# Fitting a nanobody to a LuxR-type helix-turn-helix domain

A tryptophan sits on one helix of this target, its broad indole ring flanked by lysines, threonines, a valine and a tyrosine. The protein is an HTH luxR-type domain-containing protein from Runella, and the sequence used here may be just one domain of it. The binder is a nanobody.

Target sequence: MTPRDKFFEYDGQRISYREGEVLLACAQGLTIEQTAKKLFISQHTVKTHREKLRLRFSLQGYTKLVWFATKLQPELEKWIK

Starting nanobody: QVQLQESGGGLVQAGGSLRLSCAASGSVSSNNLEGWYRQAPGKQRELLASIFSDGDTDYADSVKDRFTISRDNAKNTVYLQINSLKPEDTAVYYCNSLQFGADYSVARYWGQGTQVTVSS

The two are predicted to dock like this:
Amino acid sequence: MTPRDKFFEYDGQRISYREGEVLLACAQGLTIEQTAKKLFISQHTVKTHREKLRLRFSLQGYTKLVWFATKLQPELEKWIK
Amino acid sequence: QVQLQESGGGLVQAGGSLRLSCAASGSVSSNNLEGWYRQAPGKQRELLASIFSDGDTDYADSVKDRFTISRDNAKNTVYLQINSLKPEDTAVYYCNSLQFGADYSVARYWGQGTQVTVSS
């Protein structure tokens, strides 16, 4: 099984490989546009990933999503590499 | 632009306390996330505590009952009270500010750091 087929588990919930990459971009302070360019996906797709993560982890607003991303950043960096 | 100025570090005996301050100046937004990190020699920078513009806080488990983050919005200053200090708390402590725009943009700013040294 490759890293892209695995999920990162946090608090009983799953984070896909692509969702992890979007979270790392959030932790790095990248905008939606910058994230889309870095990952070679549309801005709409980035927004969708961010919204799904916010709903899954009950993160109210973008500020909480960025906080969540910075909290997970060390483990995600190891996992994504 | 936002500038962050840290203060309050120093040499302290084990069991002692310090209060670190992070004063923000410049174009500080009302929607922000402030945090304190530390980095010991040879270690990765670690997030210790966060405080949101709405007052919510979060703490790393390693410091949860010893550290307290707070803010004074009138002074644009965030504090980290660090109690019951141990030699393993010796590190450079950094404040960090994330400033959020309505377009989902984020600007990240770091202070220069303040040294905390805990002697046994």

The structures here are computed, and every effect on binding comes from a calculated assessment of the interface, with no experiment behind it. Residues are numbered sequentially along each chain, without an antibody numbering scheme. Changes are always in the nanobody, and each design is made from and compared with the working design, the best one so far. We begin with the starting nanobody, which cannot be placed reliably on the target.

## The CDR2 and CDR3 loops

What happens with Phe52 to Leu in CDR2 and Arg108 to Val in CDR3? The pair is predicted to strengthen binding, and this becomes the working design. The nanobody now has a definite position, with Leu52 against the target's Lys64 and Trp67, and Val108 grazing its Ala27, Gln28 and Gly29. With no reliable earlier structure to compare, the contacts cannot say which change matters.

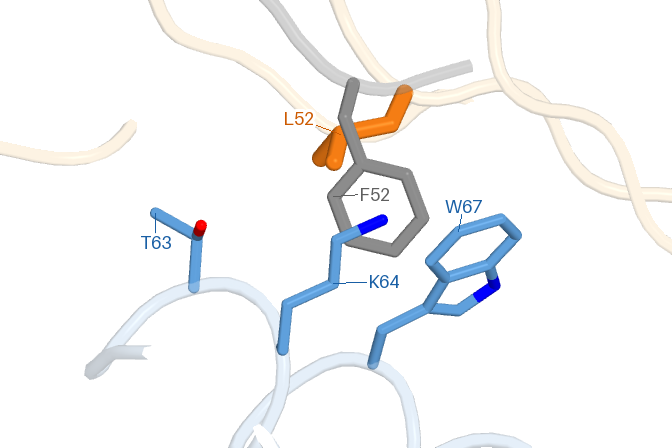
Phe52 to Leu beside the target's Thr63, Lys64 and Trp67, with the old side chain gray, the new one orange and target residues blue. Here and below, any dashes link polar atoms that lie close in one sampled model; a bond that most other predictions lack is treated as absent in the text.

How about Ser50 to Asn in CDR2, with Phe100 to Leu and Ser105 to Lys in CDR3? Predicted binding weakens sharply, and the complex no longer settles into a credible arrangement. In the working design, Ser50 hydrogen-bonds to the target's Trp67, Phe100 lies across its Tyr62, Thr63 and Val66, and Ser105 only brushes the surface. Disturbing the two substantial contacts together may be the cause.

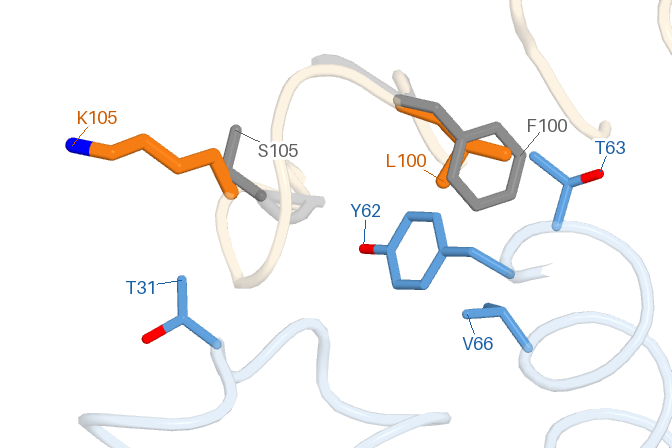
Phe100 to Leu and Ser105 to Lys, overlaid on the earlier pose near the target's Thr31, Tyr62, Thr63 and Val66.

What do Leu98 to Tyr and Tyr104 to Asp do in CDR3? They are predicted to strengthen binding greatly, and both are carried forward. Leu98 hardly reaches the target's Ala27, Val66 and Thr70, whereas tyrosine rests on them and hydrogen-bonds to the Ala27 backbone. A longer, aromatic side chain with a polar tip seems well matched to this spot. Asp104 stays against the target's Tyr62 without the backbone hydrogen bond that Tyr104 makes, and its share of the gain is unclear.

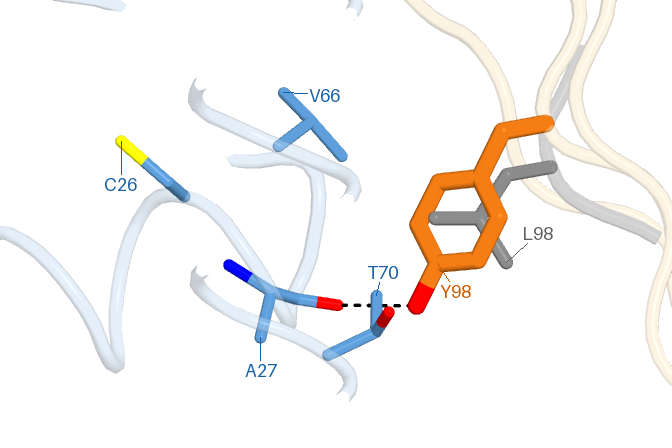
Leu98 to Tyr among the target's Cys26, Ala27, Val66 and Thr70.

What if Tyr98 to Lys is combined with Asn31 to Ile in CDR1 and Asp54 to Phe in CDR2? This design is predicted to weaken binding. Lysine covers the same target residues as tyrosine but loses the bond to Ala27, and brings a charge to a fairly nonpolar patch. The new hydrophobic groups find little to do: Ile31 still only skims the target's Thr63, and Phe54 loses the aspartate's faint contact with its Lys64.

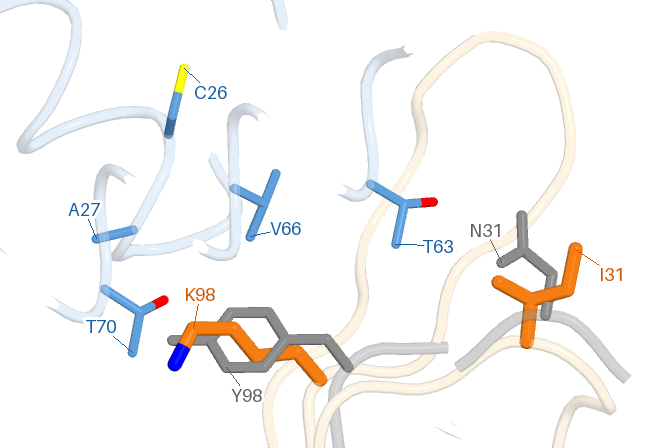
Tyr98 to Lys and Asn31 to Ile, with the target's Cys26, Ala27, Thr63, Val66 and Thr70.

## Around the target's Trp67 and Tyr62

Where do Asp58 to Glu in CDR2 and Asp104 to Met lead? They lead to weaker predicted binding. Glu58 keeps the aspartate's contacts with the target's Trp67 and Lys71 and even adds a salt bridge to that lysine. Met104 still meets the target's Tyr62. These contacts do not explain the loss, although removing a negative charge near the target's Arg50 and Arg54 could contribute.

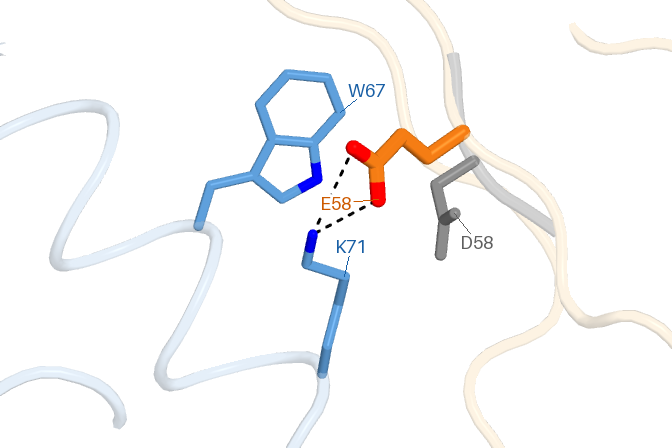
Asp58 to Glu next to the target's Trp67 and Lys71.

How does Ser50 to Thr fare alongside Asp104 to Glu? Binding is predicted to weaken. Thr50 preserves the hydrogen bond to the target's Trp67 but no longer sits snugly against it. Glu104 stays on the target's Tyr62 and reaches its Arg50 to form a salt bridge. Once again, an added ion pair is no guarantee of a better design.

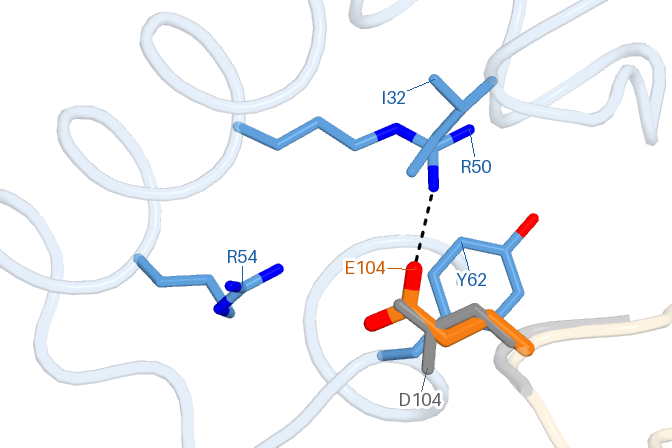
Asp104 to Glu among the target's Ile32, Arg50, Arg54 and Tyr62.

And Ser50 to Thr with Asp104 to Tyr? Here the predicted weakening is large. Thr50 behaves as before, and Tyr104 lies against the target's Tyr62 as the aspartate does. This design differs from the previous one only at position 104, so glutamate outperforms tyrosine in this setting, plausibly because an acid suits the nearby arginines.

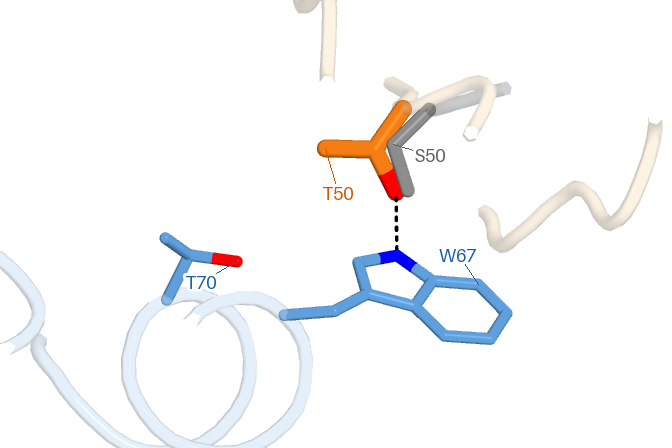
Ser50 to Thr beside the target's Trp67 and Thr70.

What comes of Ser50 to Asn, Leu52 to Phe and Thr57 to Ile, all in CDR2? Together they are predicted to weaken binding. Phe52 adds the target's Thr63 to the leucine's contacts, but Asn50 touches its Trp67 without the serine's hydrogen bond, and Ile57 drifts out of contact. The nanobody's Asp56 and Asp58 also let go of the target's Trp67 and Lys71, respectively. The loop seems to shift, and new contacts in CDR1 and the framework do not make up for it.

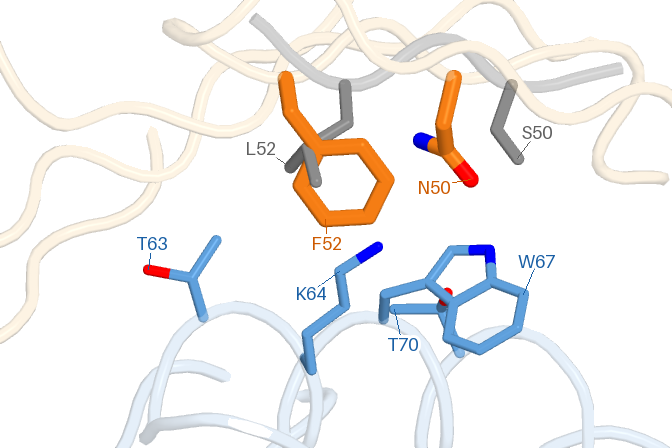
Leu52 to Phe and Ser50 to Asn, with the target's Thr63, Lys64, Trp67 and Thr70.

What about Leu52 to Phe with Asp58 to Leu and Asp104 to Tyr? Predicted binding drops steeply, and no dependable binding geometry emerges. In the working design, Asp58 lies by the target's Trp67 and Lys71, and Asp104 by its Tyr62. Stripping two acids from a binder that faces so many lysines and arginines may be costly, but there are no new contacts to check that against.

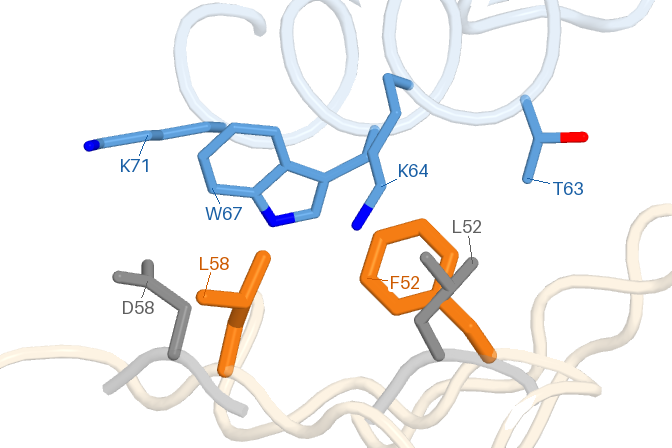
Leu52 to Phe and Asp58 to Leu near the target's Thr63, Lys64, Trp67 and Lys71.

What if Leu52 to Phe, Tyr98 to Leu and Asp104 to Tyr restore three starting residues? That is predicted to weaken binding considerably. Leu98 loses the bond to the target's Ala27 and only grazes its Val66 and Thr70. Phe52 reaches the target's Thr63 and Tyr104 regains the backbone bond to its Tyr62, but other CDR2 contacts fall away. This design differs from the start only by Val108 and can still be placed on the target, suggesting that replacing Arg108 helps the nanobody dock.

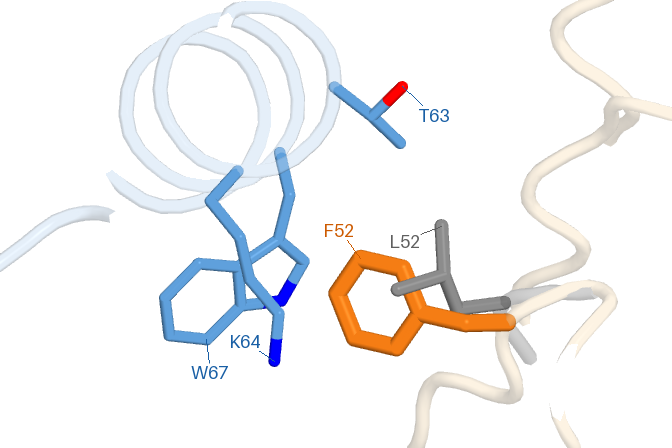
Leu52 to Phe against the target's Thr63, Lys64 and Trp67.

## The patch at the target's Thr63 and Val66

How do Asn31 to Asp and Phe100 to Thr play out? The prediction is weaker binding. Both new side chains hydrogen-bond to the target's Thr63, and Thr100 still touches its Tyr62. However, threonine falls short of the target's Val66, and the nanobody's Ser50 loosens against Trp67 on the target. The new polar bonds apparently do not repay the lost nonpolar contact.

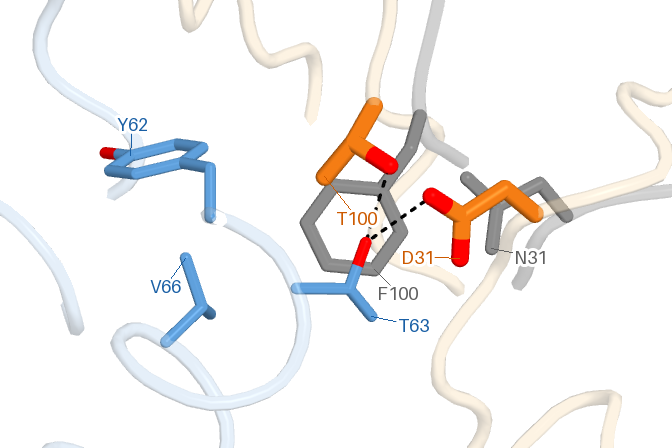
Phe100 to Thr and Asn31 to Asp by the target's Tyr62, Thr63 and Val66.

What is the effect of Thr57 to Ser with Phe100 to Leu? These changes, too, are predicted to weaken binding. Ser57 is as marginal to the target's Trp67 as the threonine is. Leu100 keeps the target's Tyr62 and Thr63 but misses its Val66, while Leu52 slips off its Lys64. Being hydrophobic may not be enough at position 100, where the reach of the ring seems to count.

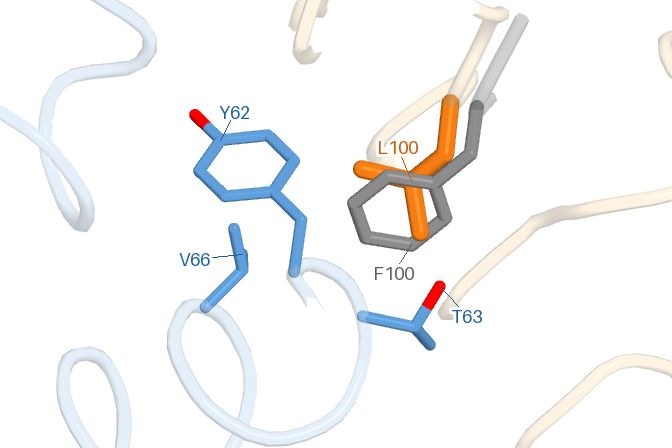
Phe100 to Leu with the target's Tyr62, Thr63 and Val66.

Where does Asp58 to Met with Phe100 to His leave things? Binding is predicted to weaken substantially. Met58 retains the contacts with the target's Trp67 and Lys71, though without a charge to complement the lysine. His100 holds only the target's Tyr62, giving up its Thr63 and Val66. A smaller, more polar ring looks like a poor substitute for phenylalanine, though either change could be responsible.

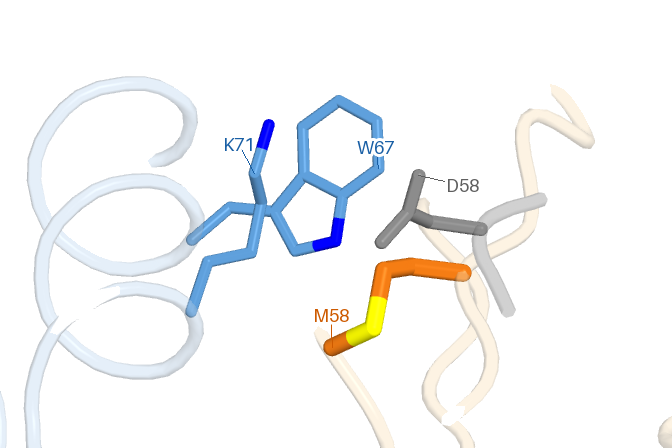
Asp58 to Met alongside the target's Trp67 and Lys71.

What follows from Ser50 to Ala and Phe100 to Thr? A large fall in predicted binding follows, and the nanobody's position becomes uncertain. Alanine lacks the hydroxyl that serine offers the target's Trp67, and threonine has much less surface for its Tyr62, Thr63 and Val66. The earlier Thr100 design still docks, so the accompanying changes probably influence how well that substitution is tolerated.

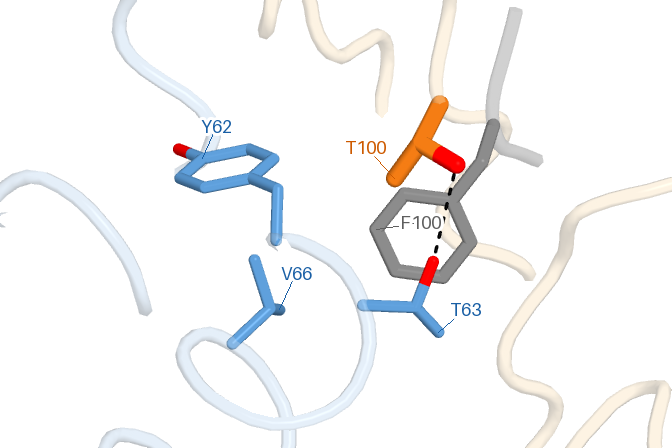
Phe100 to Thr near the target's Tyr62, Thr63 and Val66.

## Across the face, from Ala27 to Pro74 on the target

How does the interface respond to Ser50 to Gly and Tyr98 to Trp? It is predicted to weaken markedly. Trp98 extends to the target's Gly29 but lacks tyrosine's bond to the Ala27 backbone. Gly50 scarcely meets the target's Trp67, and the nanobody's Leu52 and Asp56 leave that ring too. The contacts rearrange, with Asp58 now hydrogen-bonding to the tryptophan and Asp104 pairing with the target's Arg50, but apparently without making good the losses.

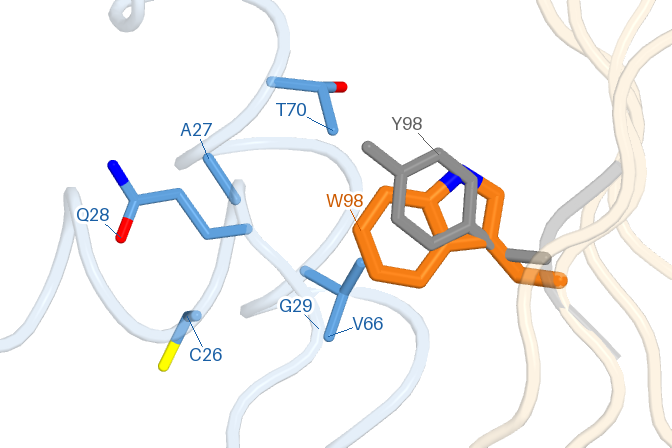
Tyr98 to Trp among the target's Cys26, Ala27, Gln28, Gly29, Val66 and Thr70.

What happens when Leu52 to Phe joins Asp103 to Glu and Val106 to Ala in CDR3? The combination is predicted to strengthen binding, and it becomes the working design. Phe52 spans the target's Thr63, Lys64 and Trp67. Glu103 just reaches the target's Ile32, while Ala106 sits more lightly than valine on its Gly29 and Tyr62.

The nanobody's Leu33 gains the target's Val66, and framework Gln44 hydrogen-bonds to the backbone of its Pro74. Meanwhile Ser50 parts from the target's Trp67, and Asp56 loses a salt bridge to its Lys64. The smaller Ala106 may let the nanobody reseat itself, but no one change can take the credit.

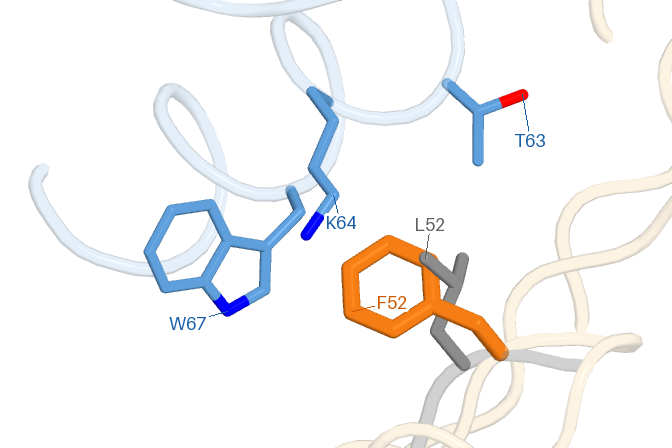
Leu52 to Phe beside the target's Thr63, Lys64 and Trp67.

What about Leu33 to Glu in CDR1, paired with Val108 to Ile? Predicted binding becomes much weaker, with no trustworthy placement of the nanobody. Leu33 nestles against the target's Val66 and Trp67, where a carboxylate would probably pay heavily for losing its water. Val108 only brushes the target's Gln28 and Gly29, so the glutamate is the likelier cause.

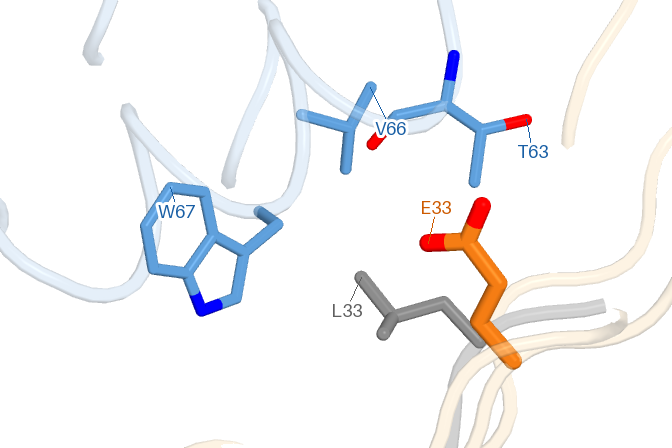
Leu33 to Glu, overlaid on the earlier pose near the target's Thr63, Val66 and Trp67.

How do Tyr98 to Leu, Ala102 to Gly and Glu103 to Asp fare in CDR3? They are predicted to weaken binding by a wide margin. Leu98 again loses the bond to the target's Ala27 and makes only glancing contact, while Leu33 and Leu47 come away from the target's Val66 and Thr70. Positions 102 and 103 have little or no contact either way. That points to the missing tyrosine, though glycine could also loosen the loop.

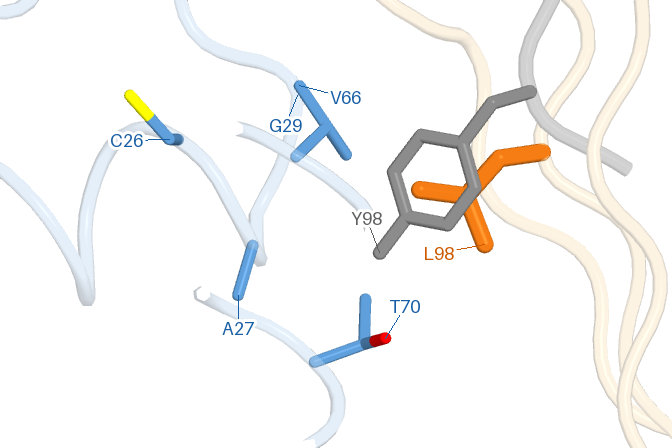
Tyr98 to Leu with the target's Cys26, Ala27, Gly29, Val66 and Thr70.

And what of Phe100 to Ser with Glu103 to Tyr? The pair is predicted to weaken binding severely, leaving no well-defined complex. Serine is probably too small and polar to cover the target's Tyr62, Thr63 and Val66 as the phenyl ring does. Tyr103 also removes an acid from the edge of the site, near the target's Ile32.

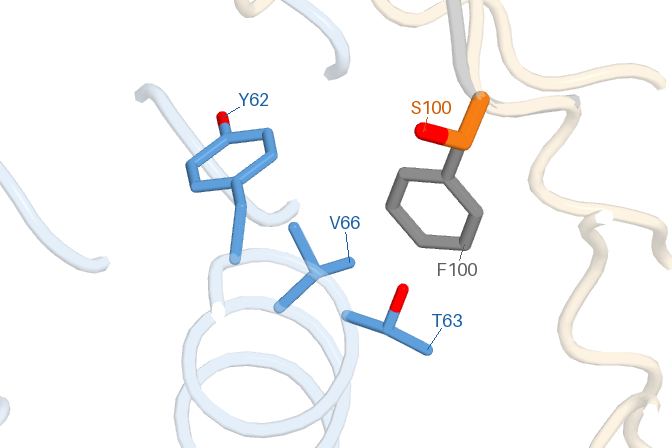
Phe100 to Ser, overlaid on the earlier pose by the target's Tyr62, Thr63 and Val66.

## What this target wants

The best design overall carries Leu98 to Tyr, Asp103 to Glu, Tyr104 to Asp, Val106 to Ala and Arg108 to Val, with position 52 back at its original phenylalanine. Its interface is modelled with confidence, and it is predicted to bind far more strongly than the start.

Its sequence: QVQLQESGGGLVQAGGSLRLSCAASGSVSSNNLEGWYRQAPGKQRELLASIFSDGDTDYADSVKDRFTISRDNAKNTVYLQINSLKPEDTAVYYCNSYQFGAEDSAAVYWGQGTQVTVSS

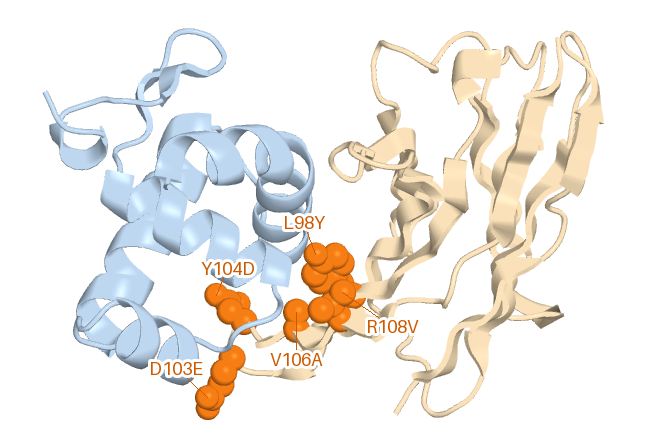
The whole final complex, with the target pale blue, the nanobody pale orange and side chains that differ from the start as orange spheres.

The predictions favor a hydrophobic, largely aromatic cover for the target's helix from Tyr62 to Lys71. Tyr98 fills the space by the target's Val66 and Thr70 and bonds to its Ala27 backbone, while Phe100 spans its Tyr62, Thr63 and Val66. Every design that replaces either one fares worse, though always alongside other changes. The target's Trp67 is surrounded by the nanobody's Leu33, Asp58 and Phe52, with leucine also workable at 52.

Toward the edges, the predictions favor aspartate at 104, which in the final model forms a salt bridge with the target's Arg54 and a backbone hydrogen bond with its Arg50. The framework contributes too, with Leu47 against the target's Thr70 and Lys71, and Gln44 hydrogen-bonding to its Pro74 and Lys78.

The computed results argue against a charge at 33, a smaller or more polar side chain at 100, losing the tyrosine at 98, and swapping the acids at 58 and 104 for hydrophobic groups. Ser50 is best left alone, even though its contact with the target fades. Above all, the predictions favor keeping the close aromatic fit over trading it for an extra hydrogen bond or salt bridge.